Mutating a nanobody against ribose-5-phosphate isomerase B

The target, ribose-5-phosphate isomerase B: MLFFANDHAGVKLKNVLLQYCLDNHIEHSDLGVSSDSKVDYPDVADLLCKEISLEKESKGILICGSGIGMSIAANRYGHIRAALCLNPYMSILSRKHNDANVLCLGERLIGNEIAIAIVESFLYTDFEGDRHIQRVAKLSGNI

The starting nanobody: EVQLVESGGGLVQAGGSLRLSCVASGITISTRVMAWYRQPPGNERDWVATIARLGSLYADSVKGRFTVSRDNAKNTLYLQMNSLEPEDTATYYCWDGRAKIWGQGTLVTVSS

The site combines a target helix, running from Asp43 to Leu54, with a strand and loop from Glu27 to Val39. The nanobody's CDR2 lies against the helix, its framework meets the loop around Ser34 and Ser35, and CDR3 reaches Glu27, His28 and Asp30. Numbering is sequential along each chain, with no antibody scheme, and all mutations are in the binder. The structures and all effects on binding are computed, not measured. Each mutant is built on and compared with the best so far, the working design.

If Thr50Arg and Arg98Glu are introduced, binding is predicted to weaken sharply. The model finds no reliable placement for this mutant. In CDR2, Thr50 touched the target's Leu31 and hydrogen-bonded to its backbone, while Arg98 in CDR3 formed a salt bridge with the target's Glu27. A long cation beside leucine and an acid facing an acid are both plausible liabilities.

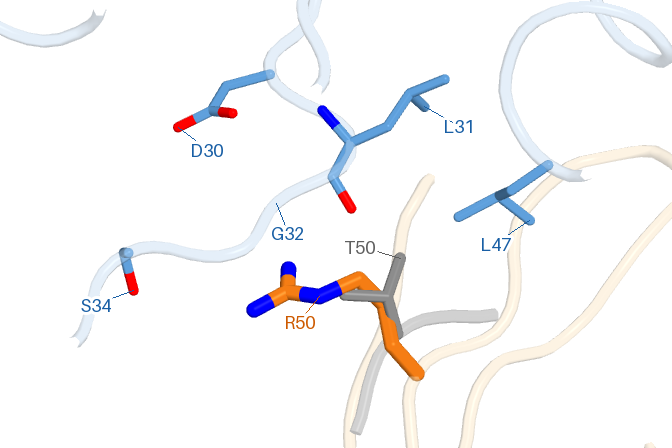
Thr50Arg near target Leu31 and Leu47, with the old side chain gray, the new one orange and target residues blue. In every panel, a dashed line is a polar contact in that particular model; the discussion ignores those that don't recur across predictions.

The pair Thr50Trp and Trp95His comes out as affinity-reducing in the prediction. Trp50 keeps the backbone hydrogen bond and spreads onto the target's Val33, Val44 and Leu47, but binder Ala52 and Leu57 lose hydrophobic contacts, as though crowded out. In CDR3, His95 gives up the tryptophan's contact with target Asp30. Either change could be responsible.

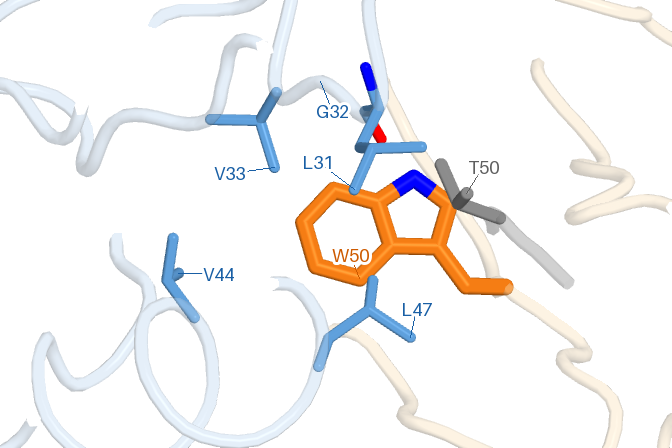
Thr50Trp with target Leu31, Gly32, Val33, Val44 and Leu47.

Adding Ser56Phe and Arg98Ser should leave binding about the same. Position 56 in CDR2 only grazes the target's Leu47, with either side chain. Ser98 trades contacts with target Met1 and Glu27 for a hydrogen bond to Ser29, so the salt bridge appears replaceable here. The starting sequence remains the working design.

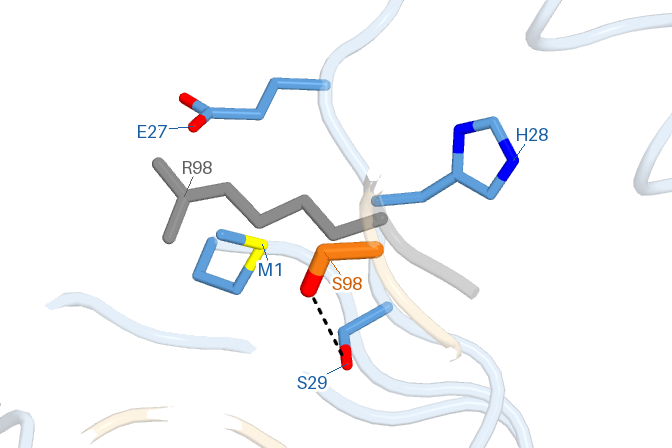
Arg98Ser with target Met1, Glu27, His28 and Ser29.

If you make Arg53Trp and Gly55Trp, predicted binding drops steeply. No dependable complex emerges. Arg53 in CDR2 paired with the target's Glu51 and Glu55, which tryptophan cannot do, and Gly55 sat just off target Leu47, where there may be little room for a large ring.

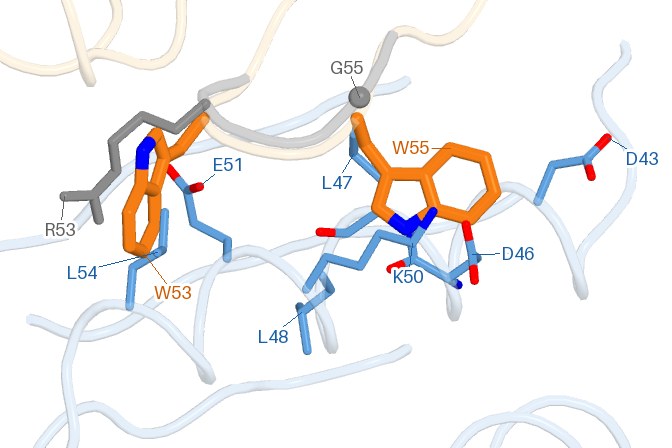
Arg53Trp and Gly55Trp, laid onto the earlier pose, near target Leu47, Lys50, Glu51 and Leu54.

On this prediction, Ala52His would make binding weaker. Histidine touches the target's Leu47 just as alanine did, but its CDR2 neighbours suffer: Thr50 and Arg53 lose hydrogen bonds to target Leu31 and Glu51, and Leu57 leaves target Val39. The larger side chain probably nudges the loop out of position.

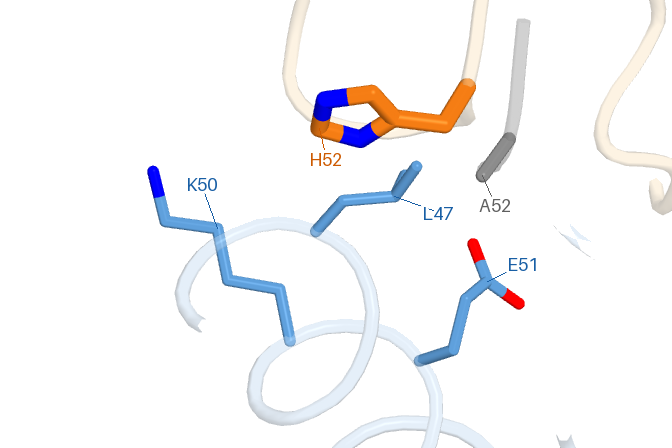
Ala52His with target Leu47, Lys50 and Glu51.

With Leu54Asp and Leu57Lys introduced, binding is expected to weaken greatly. The model cannot settle on a pose. Binder Leu54 rested against the target's Lys50 and Leu54, and Leu57 covered target Val39, Asp43, Val44 and Leu47. Putting charges on these largely greasy surfaces likely costs more in lost hydration than any ion pair returns.

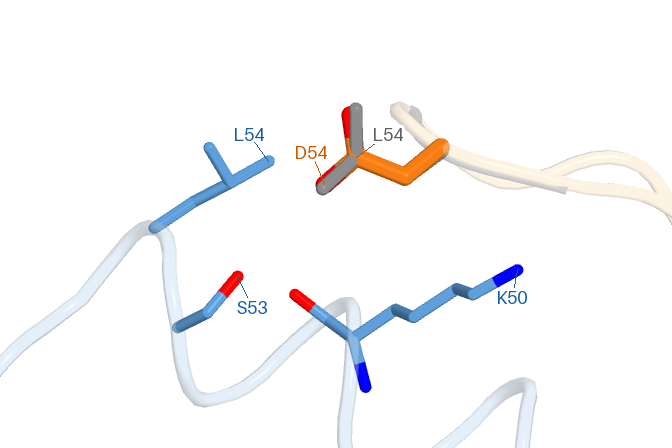
Leu54Asp, laid onto the earlier pose, with target Lys50, Ser53 and Leu54.

Leu57Thr with Tyr58Val is computed to be strongly affinity-reducing. Again the docking is uncertain. Threonine is shorter and more polar than leucine and may not cover the same patch. Tyr58 only brushed the target's Val39, though it could be supporting CDR2 itself.

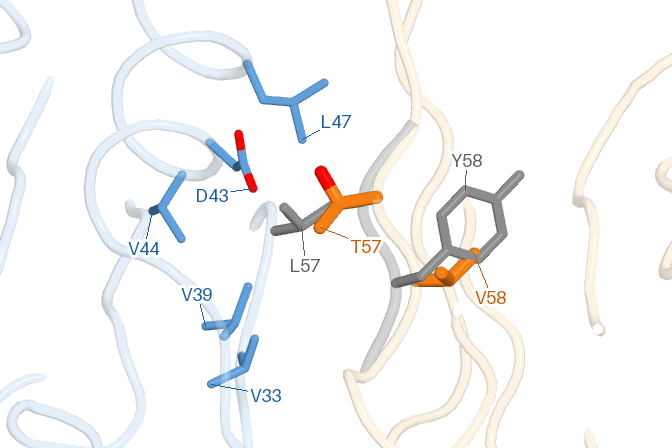
Leu57Thr and Tyr58Val, laid onto the earlier pose, with target Val33, Val39, Asp43, Val44 and Leu47.

Adding Val33Ile and Leu54Gly should make binding tighter. In CDR1, Ile33 keeps the contact with target Leu31 and, being a carbon longer, also reaches Phe3. Gly54 gives up the leucine's packing against the helix, and framework Asp46 loses a hydrogen bond to target Ser37. Better hydrophobic filling could explain the gain, but so could a more relaxed CDR2 turn. This becomes the working design.

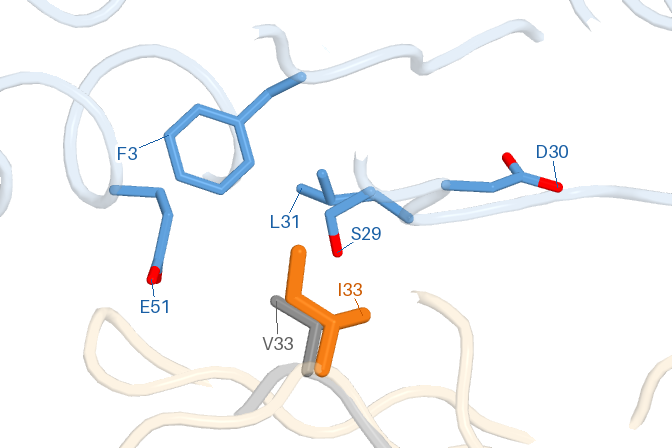
Val33Ile with target Phe3, Leu31 and Glu51.

If you make Arg53Tyr and Lys100Gln, modelled binding falls a long way. The mutant has no trustworthy pose. Tyrosine cannot reproduce the salt bridges to the target's Glu51 and Glu55, whereas glutamine could in principle keep the hydrogen bond that Lys100, in CDR3, made to target His28.

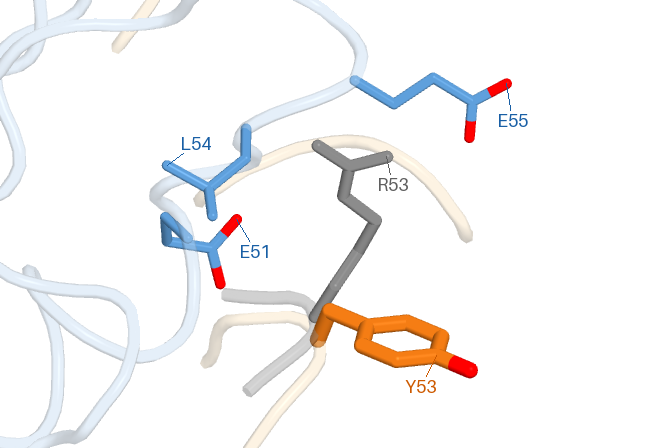
Arg53Tyr with target Glu51, Leu54 and Glu55.

In the prediction, Arg53His and Leu57Phe would make binding much weaker. The model again fails to place the nanobody with confidence. Histidine is short and mostly neutral, a poor partner for the two target glutamates, and a rigid phenyl ring may not fit where leucine lay between target Val39 and Leu47.

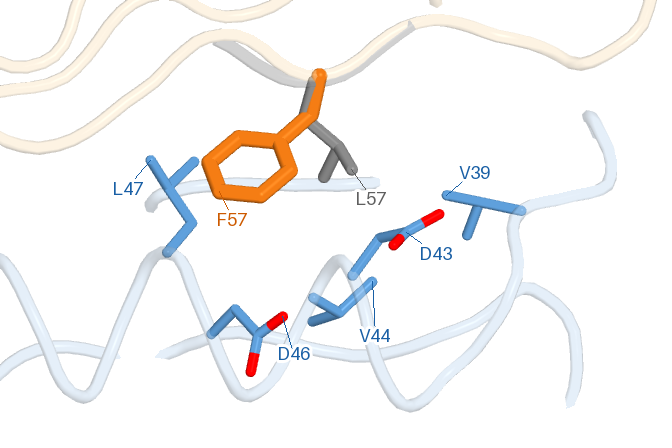
Leu57Phe, laid onto the earlier pose, with target Val39, Asp43, Val44 and Leu47.

If Ser56Thr and Lys100Gln are introduced, binding is predicted to improve. Gln100 keeps the hydrogen bond to target His28, and Thr56 makes no lasting contact. Binder Ile33 picks up target Glu51, while Thr50 loses its hydrogen bond to Leu31 and Leu57 slips off Val39. These contacts do not really explain the gain. Both mutations are carried forward, and the tolerance of Gln100 points to Arg53Tyr as the earlier culprit.

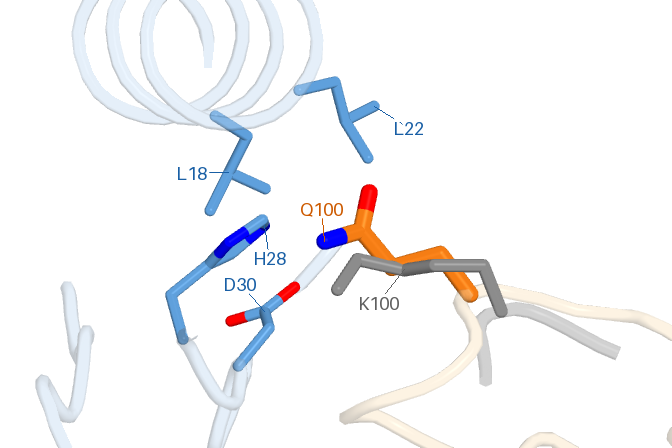
Lys100Gln with target Leu18, Leu22, His28 and Asp30.

Arg53Thr alone is predicted to be severely affinity-reducing. Threonine still hydrogen-bonds to the target's Glu51, but both salt bridges and the contact with target Leu54 are gone, and framework Tyr37 lets go of target Ser34. Contacts gained by binder Thr50, Ala52 and Leu57 do not compensate. This is the cleanest evidence that arginine's charge and reach matter here.

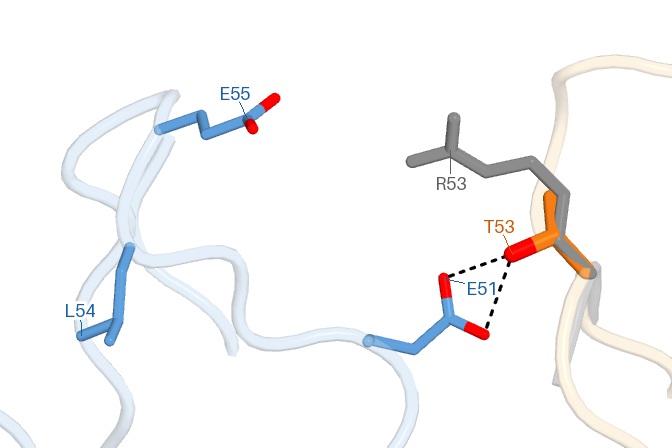
Arg53Thr with target Glu51, Leu54 and Glu55.

Adding Ile33Tyr and Gly97Leu should make binding far weaker. No convincing complex forms in the model. Ile33 fitted among the target's Phe3, Leu31 and Glu51, a space tyrosine may overfill. Gly97 in CDR3 made a backbone-to-backbone hydrogen bond with target Asp30, a close approach that a side chain could obstruct.

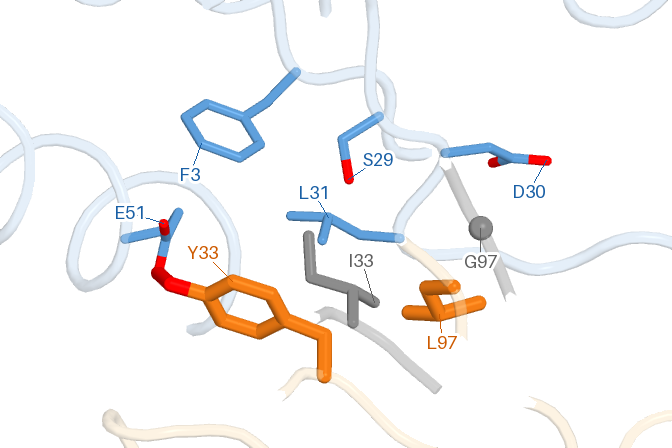
Ile33Tyr and Gly97Leu with target Phe3, Ser29, Asp30, Leu31 and Glu51.

If you make Thr50Ile, predicted binding goes up. By now Thr50 is only in glancing contact with the target's Leu31 and Leu47. Isoleucine sits firmly against both, and binder Arg53 gains packing with target Glu51. It keeps threonine's branched shape while replacing an idle hydroxyl with hydrocarbon, which seems to suit the two leucines without tryptophan's bulk. Ile50 joins the working design.

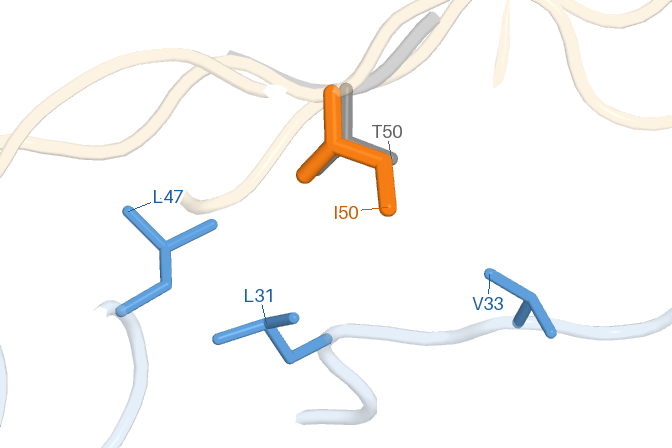
Thr50Ile with target Leu31, Val33 and Leu47.

On this prediction, Arg98Val and Gln100Asn would make binding considerably weaker. Val98 loses the target's Met1 and Glu27 and merely skims His28 and Ser29, while the shorter Asn100 no longer holds His28. Contacts shift elsewhere too, with binder Ile50 leaving target Leu31. Unlike the earlier serine, valine offers no substitute hydrogen bond, so the loss may reflect both CDR3 polar links going at once.

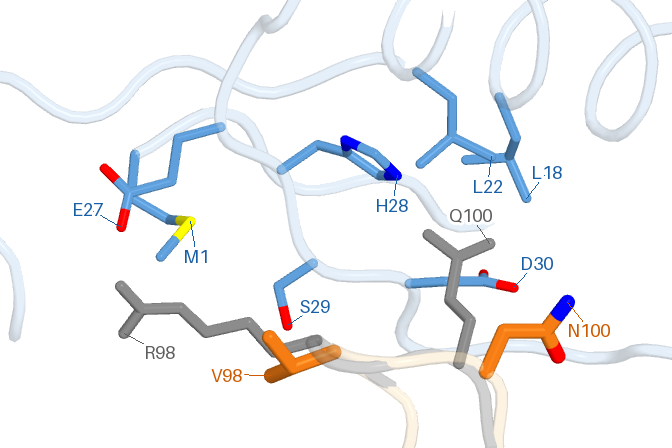
Arg98Val and Gln100Asn with target Met1, Glu27, His28 and Ser29.

With Ile33Phe and Arg98Ile introduced, binding is expected to weaken drastically. The model offers no credible pose. Phenylalanine, like tyrosine, may be too large beside the target's Phe3 and Leu31, and isoleucine has no polar group for Glu27 or Ser29.

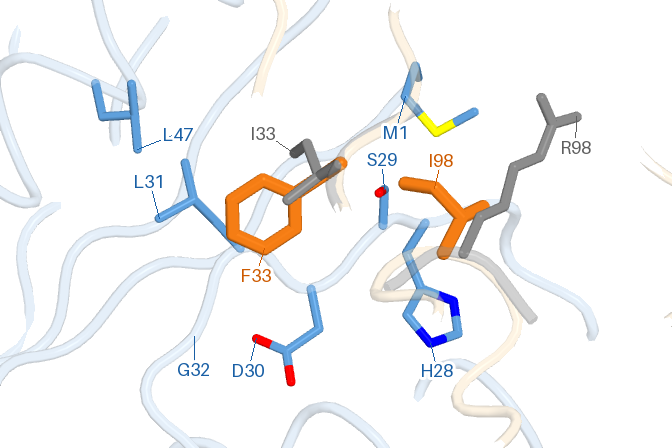
Ile33Phe and Arg98Ile, laid onto the earlier pose, with target Met1, His28, Ser29 and Leu31.

Leu57Trp with Arg98Pro is computed to be heavily affinity-reducing. The pose is again unresolved. Tryptophan adds considerable bulk where leucine met the target's Asp43, and proline removes the salt bridge to Glu27 while constraining the CDR3 backbone. Their effects cannot be separated.

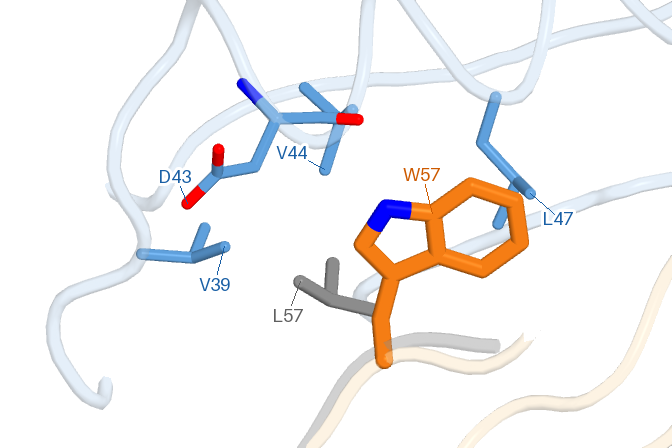
Leu57Trp, laid onto the earlier pose, with target Val39, Asp43, Val44 and Leu47.

The best design overall carries Val33Ile, Thr50Ile, Leu54Gly, Ser56Thr and Lys100Gln. It is predicted to bind far better than the start, with a confidently modelled interface.

Its sequence: EVQLVESGGGLVQAGGSLRLSCVASGITISTRIMAWYRQPPGNERDWVAIIARGGTLYADSVKGRFTVSRDNAKNTLYLQMNSLEPEDTATYYCWDGRAQIWGQGTLVTVSS

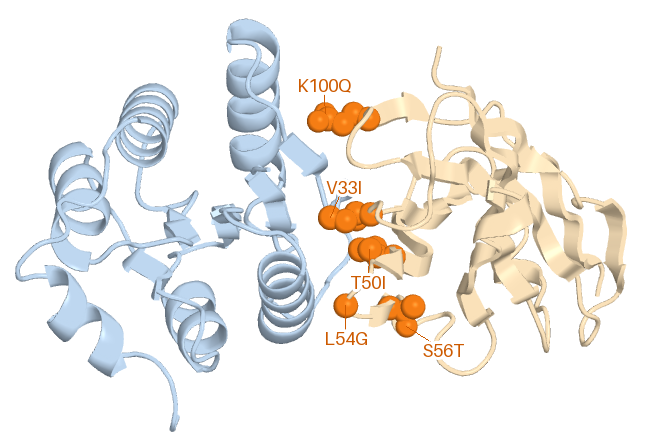
The final complex, with the target pale blue, the binder pale orange and side chains that differ from the start as orange spheres.

For this target, the predictions favor arginine at binder position 53, facing Glu51 and Glu55, and medium-sized aliphatic side chains at 33 and 50, against the target's Phe3, Leu31 and Leu47. They favor a small residue at 52 and keeping Leu57, although that leucine was only ever replaced alongside another mutation. In CDR3, the preferred arrangement has Gly97 bonding to the target's Asp30 backbone, a polar side chain at 98 for Glu27 or Ser29, and one at 100 long enough to reach His28. Framework Tyr37, Asp46 and Trp47 hold the target loop around Ser34 and Ser35, but were never varied.

The things to avoid are losing Arg53 and, on the less certain evidence of paired mutations, putting aromatic bulk or charge on the hydrophobic patch or stripping CDR3 of its polar contacts.